Fitting a nanobody to a universal stress protein

The starting design is a nanobody that lies against a mostly helical surface of a universal stress protein from Actinomycetes. All structures and binding effects described here are computed, not measured.

Target: MDAQRTVLVGTDGSASSFTAVERAARLAADTRADLVIVCAYQPLSGPELVRAQEELGEEAYQVVGSAPAEESLRAARARAEAQGAAHVQLRAVEGDPVTVLVRVARECSADLLVVGNRGLRSLAGRLLGSVPADVARKAGVDVLIVHTT

Starting binder: EVQLVESGGGLVQPGGSLRLSCAASGVTINPDLTGWFRQAPGKGREFVATHYQNGLVSRTNYADSVKGRFTISRDNAGNSVYLQMNSLRAEDTAVYYCLFLFPERGGGPTLDFYWGQGTQVTVSS

Predicted structure:
Amino acid sequence: MDAQRTVLVGTDGSASSFTAVERAARLAADTRADLVIVCAYQPLSGPELVRAQEELGEEAYQVVGSAPAEESLRAARARAEAQGAAHVQLRAVEGDPVTVLVRVARECSADLLVVGNRGLRSLAGRLLGSVPADVARKAGVDVLIVHTT
Amino acid sequence: EVQLVESGGGLVQPGGSLRLSCAASGVTINPDLTGWFRQAPGKGREFVATHYQNGLVSRTNYADSVKGRFTISRDNAGNSVYLQMNSLRAEDTAVYYCLFLFPERGGGPTLDFYWGQGTQVTVSS
């Protein structure tokens, strides 16, 4: 009998990443595993922050900091719970997606890391060395790549 | 290149209604933020309403001065954003500009802002 397992999934709020969240949630529910949902975000550079403030004024808060990531995580949790996941944790983490996914997988001792094939790809047709392949090589745990196309 | 075209402005009496439209062309991805700002003569550009959408996550936000009177909506299929303006007042007189903000592909820190050229709304008896 296996010990309590942890499934980790990344999201960027896109429909394709939510497909990956739903798949991870079903796996977690079926195996009574914990589910950790992570969203990586990067702060705007100094010039981009100035640009956002010039364009949006006081409304720039909508596009800076962790706020967009936190919104995506709340929506992902709702979808995961609808799939039967019982213990859902959310992580908004600053950094590039591959680094964040690998780091969080280690921190939560994930048994499975789930990623979508669209929201994490940088270029089509470069599968070796691409984001999913980089995650698979660096994670040190089983990786499931969910095809959403 | 993305281009935005506003329409629906005009002259209306106080208490009247107008519906503004903003259609985007040259769009290959969905915007994260769309919205409306306005500029009255002698004043700076003022926030009116925004619609945030990232994938399936959405939220609307309104300036206090227009809450309950204005409604922002978006036609995802047509890449258009709308502003229904009811119970118009003289202080709503301004040039109204639509805004589209697109995420950088790949999730980088760069933001692509696009503004329309504006449509005049005049509320006068």
């Amino acid at each position: 009998m296996d010990a309590q397992r942890t499934v980790l999934v990344g999201t960027d709020g896109s429909a394709s990443s939510f497909t990956a969240v739903e798949r991870a949630a079903r796996l977690a529910a079926d195996t009574r595993a914990d589910l950790v949902i992570v969203c990586a975000y990067q702060p705007l550079s100094g010039p981009e922050l100035v640009r956002a403030q010039e364009e949006l004024g006081e409304e720039a808060y909508q596009v800076v900091g962790s706020a967009p990531a936190e919104e995506s995580l709340r929506a992902a949790r709702a979808r995961a719970e609808a799939q039967g996941a019982a213990h859902v944790q959310l992580r908004a983490v600053e950094g590039d997606p591959v680094t964040v996914l690998v780091r969080v997988a280690r921190e939560c001792s994930a048994d499975l890391l789930v990623v979508g094939n669209r929201g994490l790809r940088s270029l089509a047709g470069r599968l070796l060395g691409s984001v999913p392949a980089d995650v698979a090589r660096k994670a040190g745990v089983d990786v499931l790549i969910v095809h959403t196309t | 290149e993305v281009q935005l075209v506003e329409s629906g402005g005009g002259l209306v009496q106080p208490g009247g209604s107008l519906r503004l439209s903003c259609a985007a062309s040259g769009v290959t991805i969905n915007p994260d933020l769309t919205g409306w700002f306005r500029q009255a003569p002698g004043k700076g550009r003022e926030f009116v309403a925004t619609h945030y959408q990232n994938g399936l996550v959405s939220r609307t936000n309104y300036a206090d001065s227009v809450k309950g009177r204005f409604t922002i909506s978006r036609d995802n299929a047509g890449n258009s954003v709308y502003l229904q303006m009811n119970s118009l007042r003289a202080e709503d007189t301004a040039v109204y500009y639509c805004l589209f903000l697109f995420p950088e592909r790949g999730g980088g820190p760069t933001l692509d802002f696009y503004w329309g050229q504006g449509t005049q709304v005049t509320v006068s008896s």

Numbering is sequential along each chain, not by antibody convention. The binder's CDR2 loop meets the target's Asp12–Gly13 loop, Phe18 and Glu71. CDR1, CDR3 and several framework residues cover the target's stretch from Leu44 to Val63.

Binder Asn54 hydrogen-bonds to target Asp12's backbone, Thr110 grazes target Glu48, and Leu111 touches target Leu44 and Glu48. Do threonine in place of Asn54, lysine in place of Thr110 and asparagine in place of Leu111 compromise binding?

Result: Yes, predicted binding is weaker than the starting design's. No reliable pose emerges to show why.

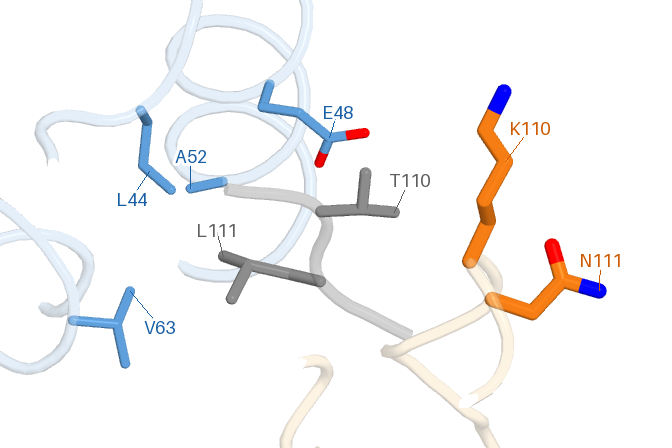
Binder Asn111 and Lys110 on the earlier pose near target Leu44 and Glu48, with old side chains gray, new ones orange and target residues blue. These views use one predicted model apiece and draw its polar contacts as dashes; the description keeps to bonds found in a majority of the models.

Binder Val57 rests against target Phe18 and Glu71, Gly107 has no stable partner, and Pro109 skims the target around Leu44. With tyrosine in place of Val57, glutamate in place of Gly107 and phenylalanine in place of Pro109, is affinity lost or gained?

Result: Predicted affinity falls. The pose is uncertain, though tyrosine may crowd valine's site.

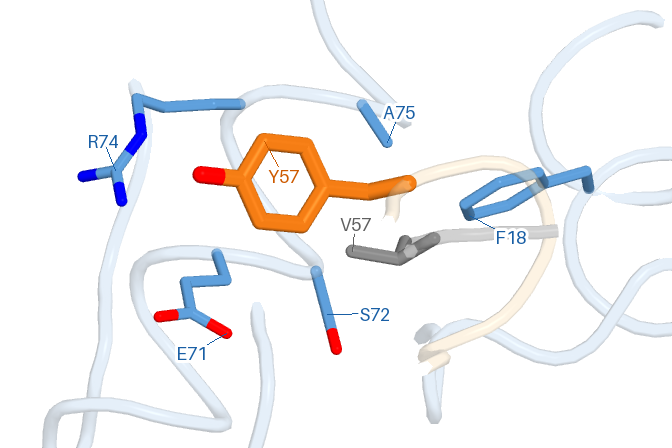
Tyrosine in place of binder Val57, near target Phe18 and Glu71.

Binder Gly55 brushes target Gly13 to Ala15, Leu101 contacts target Val63, and Thr110 grazes target Glu48. Say we put valine in place of Gly55, valine in place of Leu101 and histidine in place of Thr110. Gain, loss or no real change?

Result: A predicted loss, with no dependable pose. The CDR2 turn may need glycine's flexibility.

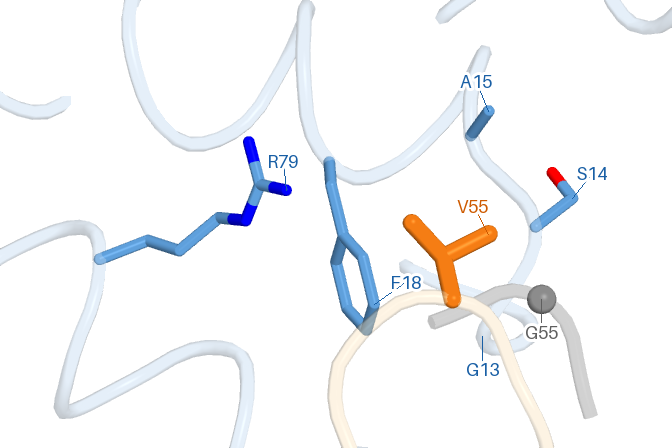
Valine in place of binder Gly55, near target Gly13, Ser14 and Ala15.

Binder Leu56 touches target Ala15 and Phe18 and bonds backbone to backbone with target Gly13. Binder Leu99 grazes the target's own Leu56, and Leu111 meets target Leu44 and Glu48. Do lysine in place of binder Leu56, glutamine in place of Leu99 and isoleucine in place of Leu111 compromise binding?

Result: Yes, predicted binding is far weaker. The pose is unresolved, but lysine's charge probably suits the nonpolar patch poorly.

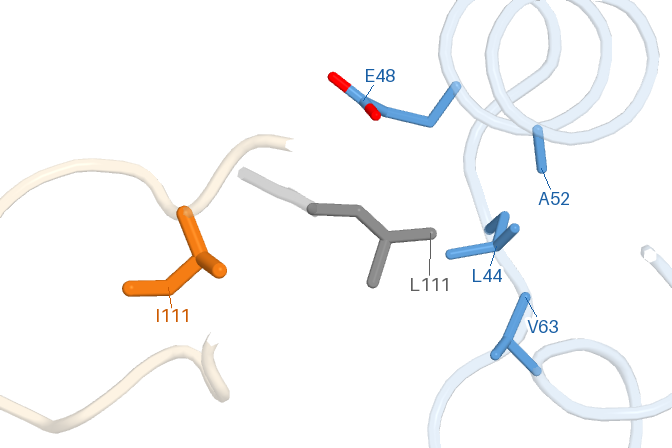
Isoleucine in place of binder Leu111, on the earlier pose near target Leu44 and Glu48.

Binder Val57 contacts target Phe18 and Glu71, Gly107 is free, and Phe113 lies across target Arg51, Ala52, Glu55 and Leu56. Does a variant with leucine in place of Val57, alanine in place of Gly107 and asparagine in place of Phe113 lose or gain affinity?

Result: Computed affinity drops sharply, and no pose is trustworthy. Losing the ring's broad cover of that helix is a plausible cause.

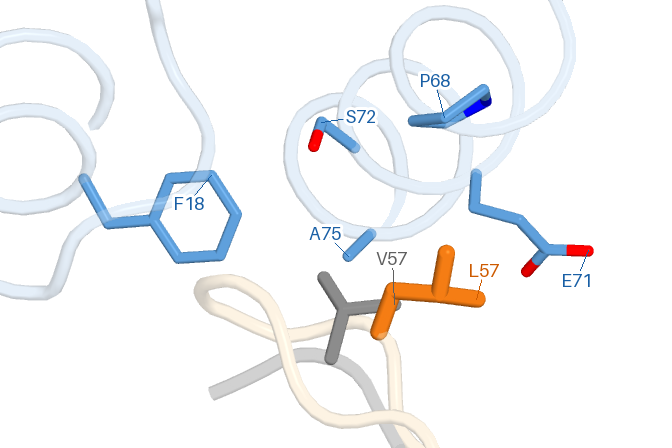
Leucine in place of binder Val57, on the earlier pose near target Phe18 and Glu71.

Binder Asn54 bonds to target Asp12, Val57 meets target Phe18 and Glu71, and Leu101 meets target Val63. Say we put histidine in place of Asn54, glutamate in place of Val57 and tryptophan in place of Leu101. Gain, loss or neither?

Result: A modelled loss, without a reliable pose. The new glutamate may repel target Glu71.

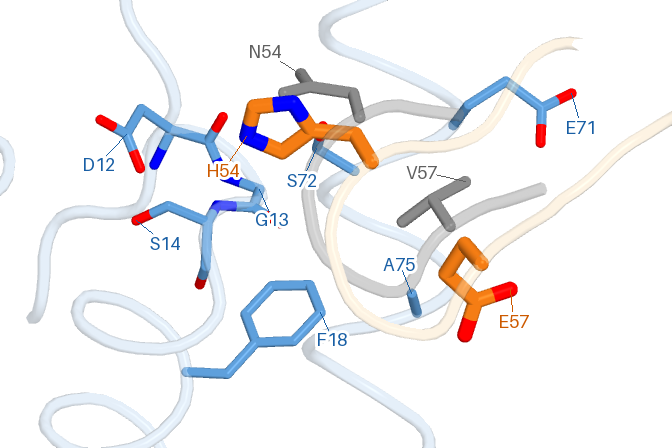
Binder His54 and Glu57 on the earlier pose, near target Asp12, Phe18 and Glu71.

Binder Asn54 and Val57 have those same partners, and Gly107 has none. Do aspartate in place of Asn54, asparagine in place of Val57 and arginine in place of Gly107 compromise binding?

Result: Yes, binding is predicted to suffer. The pose is unsettled, but aspartate may repel target Asp12, and asparagine may suit target Phe18 poorly.

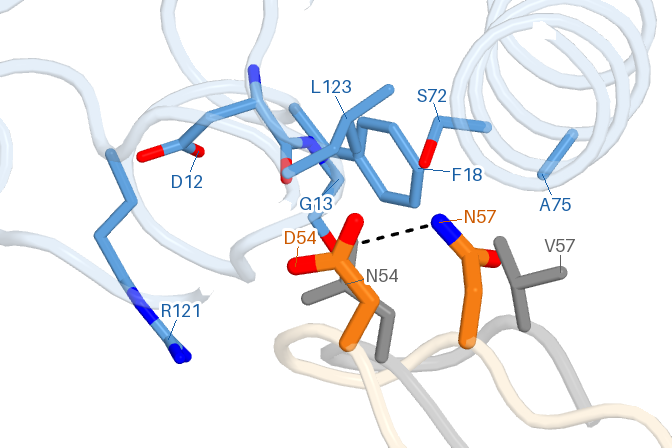
Binder Asn57 and Asp54, near target Asp12 and Phe18.

Binder Arg59 forms a salt bridge with target Glu71, while Asp32 and Gly108 lack lasting contacts. With isoleucine in place of Asp32, lysine in place of Arg59 and arginine in place of Gly108, is affinity lost or gained?

Result: Predicted affinity rises, making this the best design so far. Lys59 keeps the bridge, though near positively charged target Arg74. Ile32 grazes target Val63, and Arg108 stays free. Binder Leu33 gains contact with target Val63, and Val57 with target Gly13. Binder Thr110 now hydrogen-bonds to target Glu48, while Asn54 and Leu111 lose their hydrogen bonds. More nonpolar cover for Val63 may help, but no replacement is tested alone.

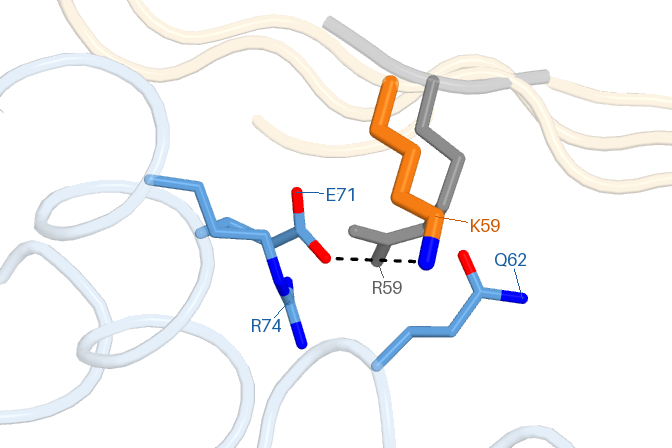
Lysine in place of binder Arg59, near target Glu71 and Arg74.

Binder Thr50 hydrogen-bonds to target Gln62, Lys59 pairs with target Glu71, and Pro109 now leans on target Arg126. Say we put glutamine in place of Thr50, arginine in place of Lys59 and arginine in place of Pro109. Gain, loss or no real change?

Result: A large predicted loss, with no credible pose. Arginine formed the bridge earlier, so suspicion falls on glutamine's extra length or on Arg109 repelling target Arg126.

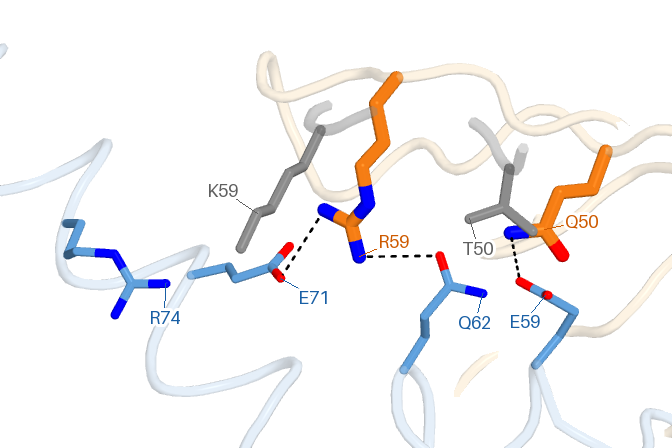
Binder Arg59 and Gln50, near target Gln62 and Glu71.

Binder Asn54 now skims target Asp12 and Gly13, Leu56 holds target Gly13, Ala15 and Phe18, and Lys59 bridges to target Glu71. Do valine in place of Asn54, glycine in place of Leu56 and phenylalanine in place of Lys59 compromise binding?

Result: Yes, modelled binding weakens. Val54 has no stable contact, Gly56 loses the backbone bond and packing, and Phe59 touches Glu71 without a salt bridge. Binder Arg105 also nears like-charged target Arg51. These costs probably outweigh binder Leu111's regained backbone bond to target Glu48.

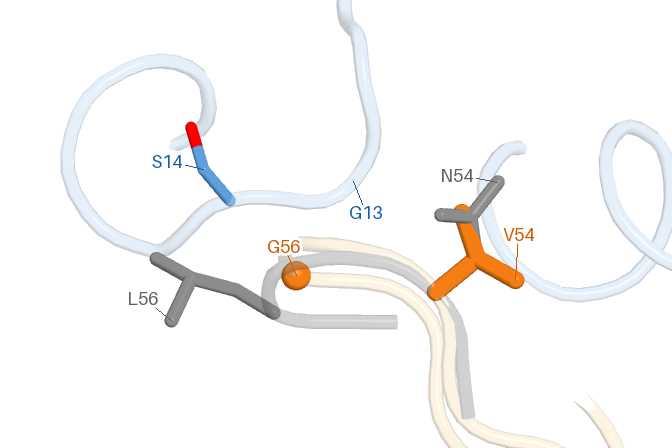
Binder Gly56 and Val54 near target Gly13 and Ser14, with the old binder laid onto the new pose.

Binder Tyr52 grazes target Gln62 and Pro68, Asn54 skims target Asp12 and Gly13, and Leu56 holds target Gly13, Ala15 and Phe18. With leucine in place of Tyr52, isoleucine in place of Asn54 and valine in place of Leu56, is affinity lost or gained?

Result: Computed affinity improves, and all three replacements carry forward. Leu52 settles against target Glu71 and Ile54 against target Pro68, while Val56 keeps leucine's contacts. Binder Arg45 adds a hydrogen bond to target Glu55's backbone. Closer packing along the Pro68 helix likely contributes.

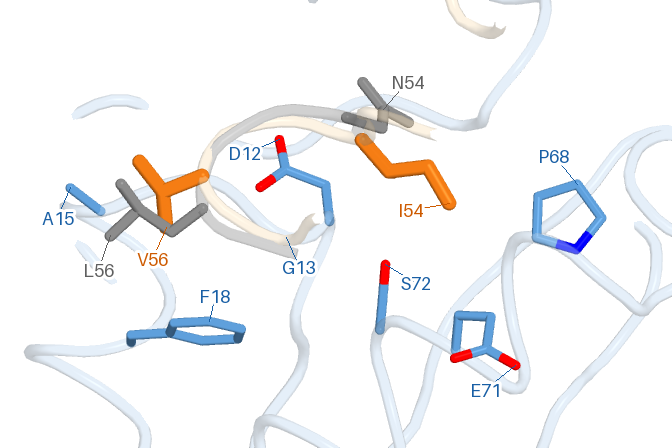
Binder Val56 and Ile54, near target Gly13, Phe18 and Pro68.

Binder Gly55 brushes target Gly13 and Ser14, Val56 holds target Gly13, Ala15 and Phe18, and Phe113 covers the target helix around Ala52. Say we put glutamine in place of Gly55, tryptophan in place of Val56 and valine in place of Phe113. Gain, loss or neither?

Result: A large computed loss, with the pose unresolved. Tryptophan may be too bulky, and valine too small to replace the ring.

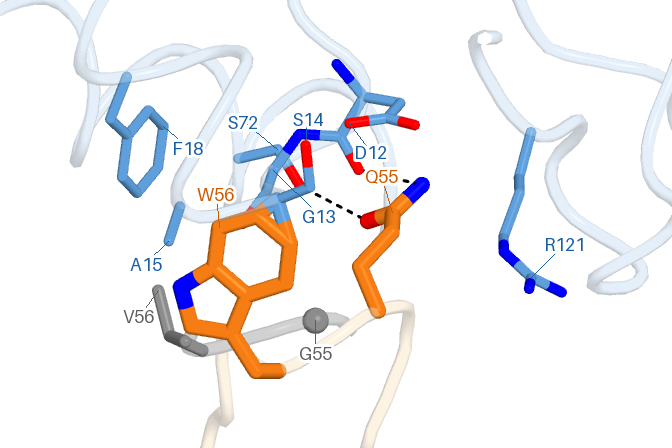
Binder Trp56 and Gln55, near target Gly13, Ala15 and Phe18.

Binder Leu52 contacts target Glu71, Ile54 meets target Pro68, and Val56 holds target Gly13, Ala15 and Phe18. Do phenylalanine in place of Leu52, asparagine in place of Ile54 and alanine in place of Val56 compromise binding?

Result: Yes, expected binding weakens. Phe52 reaches both Pro68 and Glu71, and Ala56 keeps valine's partners, but Asn54 makes only glancing contacts. Less nonpolar surface at 54 and 56 may be responsible.

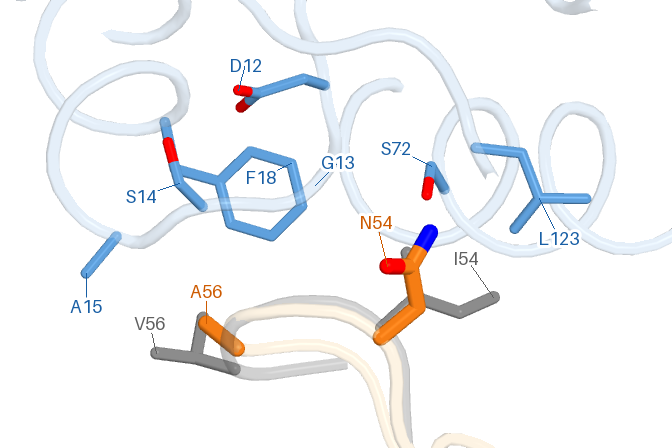
Binder Ala56 and Asn54, near target Asp12, Gly13 and Phe18.

Binder Leu101 contacts target Val63, and Pro103 grazes target Leu123 and Ala124. Binder Leu111 touches target Leu44, its backbone again bonded to target Glu48. With methionine in place of Leu101, isoleucine in place of Pro103 and alanine in place of Leu111, is affinity lost or gained?

Result: Predicted affinity rises, giving a new best design so far. All three positions keep their partners, and binder Pro109 gains target Gln42. Binder Arg45 and Thr110 lose their hydrogen bonds, and Trp115 its packing against target Glu55. These contacts do not explain the gain.

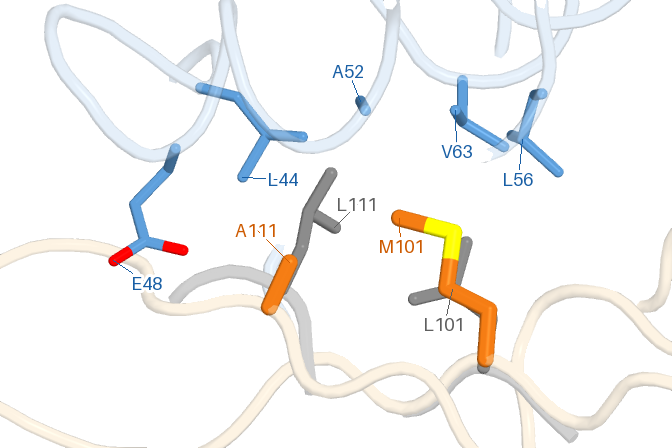
Binder Ala111 and Met101, near target Leu44, Glu48 and Val63.

Binder Ile103 skims target Leu123 and Ala124, Arg105 brushes target Arg126, and Gly107 is free. Say we put proline in place of Ile103, tyrosine in place of Arg105 and proline in place of Gly107. Gain, loss or no real change?

Result: A predicted loss. None of the new residues keeps a lasting contact, and the prolines may restrict CDR3's shape.

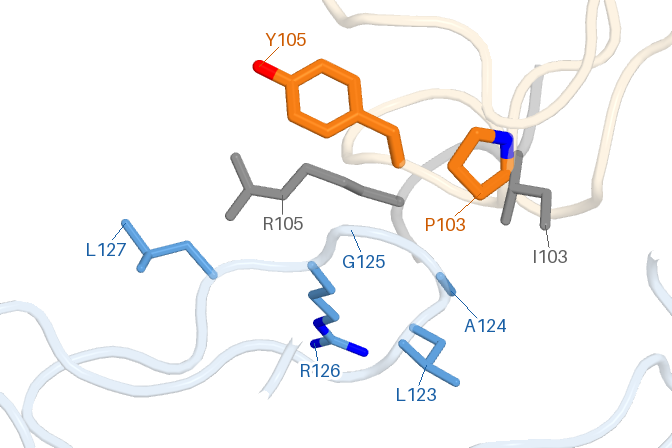
Binder Tyr105 and Pro103, near target Leu123, Ala124 and Arg126.

Binder Lys59 bridges to target Glu71, Ile103 skims target Leu123 and Ala124, and Ala111 meets target Leu44 and Glu48. Do glutamine in place of Lys59, leucine in place of Ile103 and lysine in place of Ala111 compromise binding?

Result: Yes, predicted binding is far weaker. Gln59 only grazes target Glu71 and Arg74, and Leu103 brushes target Leu44. Lys111 loses its hold, and binder Pro109 no longer packs against target Gln42. The missing salt bridge and a loosened CDR3 probably both contribute.

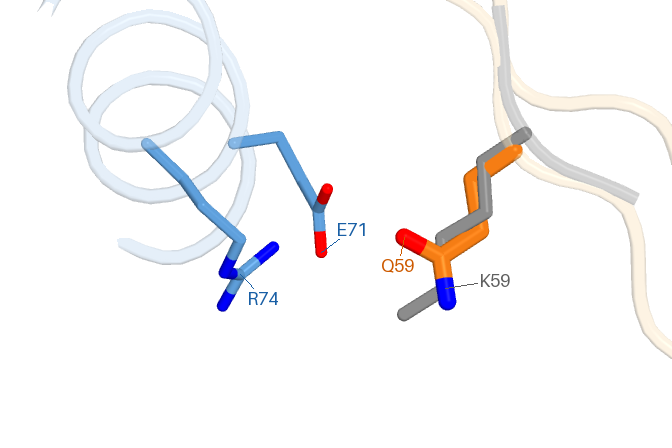
Glutamine in place of binder Lys59, near target Glu71 and Arg74.

The best design overall carries Ile32, Leu52, Ile54, Val56, Lys59, Met101, Ile103, Arg108 and Ala111. It is predicted to bind far better than the start, with a confidently modelled interface.

Final binder: EVQLVESGGGLVQPGGSLRLSCAASGVTINPILTGWFRQAPGKGREFVATHLQIGVVSKTNYADSVKGRFTISRDNAGNSVYLQMNSLRAEDTAVYYCLFMFIERGGRPTADFYWGQGTQVTVSS

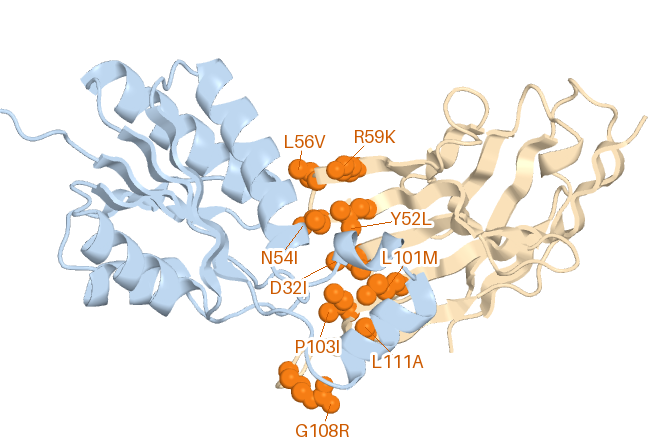
The final complex, with the target pale blue, the binder pale orange and side chains that differ from the start as orange spheres.

Because replacements come in groups, each position's preference is an inference. In the binder's CDR2, the predictions favor aliphatic side chains: isoleucine at 54 against target Pro68, and valines at 56 and 57 against target Phe18, with the backbone bond to target Gly13 intact. They also favor a positive charge at 59 for target Glu71, and keeping the hydrogen bonds from Thr50, Asn61 and Trp115 to target Gln62, Tyr61 and Glu55, respectively.

Around target Leu56 and Val63, the predictions favor nonpolar cover from binder Leu33, Phe37, Leu99, Met101 and especially the Phe113 ring, while alanine suffices at 111. They disfavor variants that remove that ring or the salt bridge, enlarge Thr50 or Gly55, put polar residues at 57 or 111, or make binder position 56 charged, tiny or very bulky.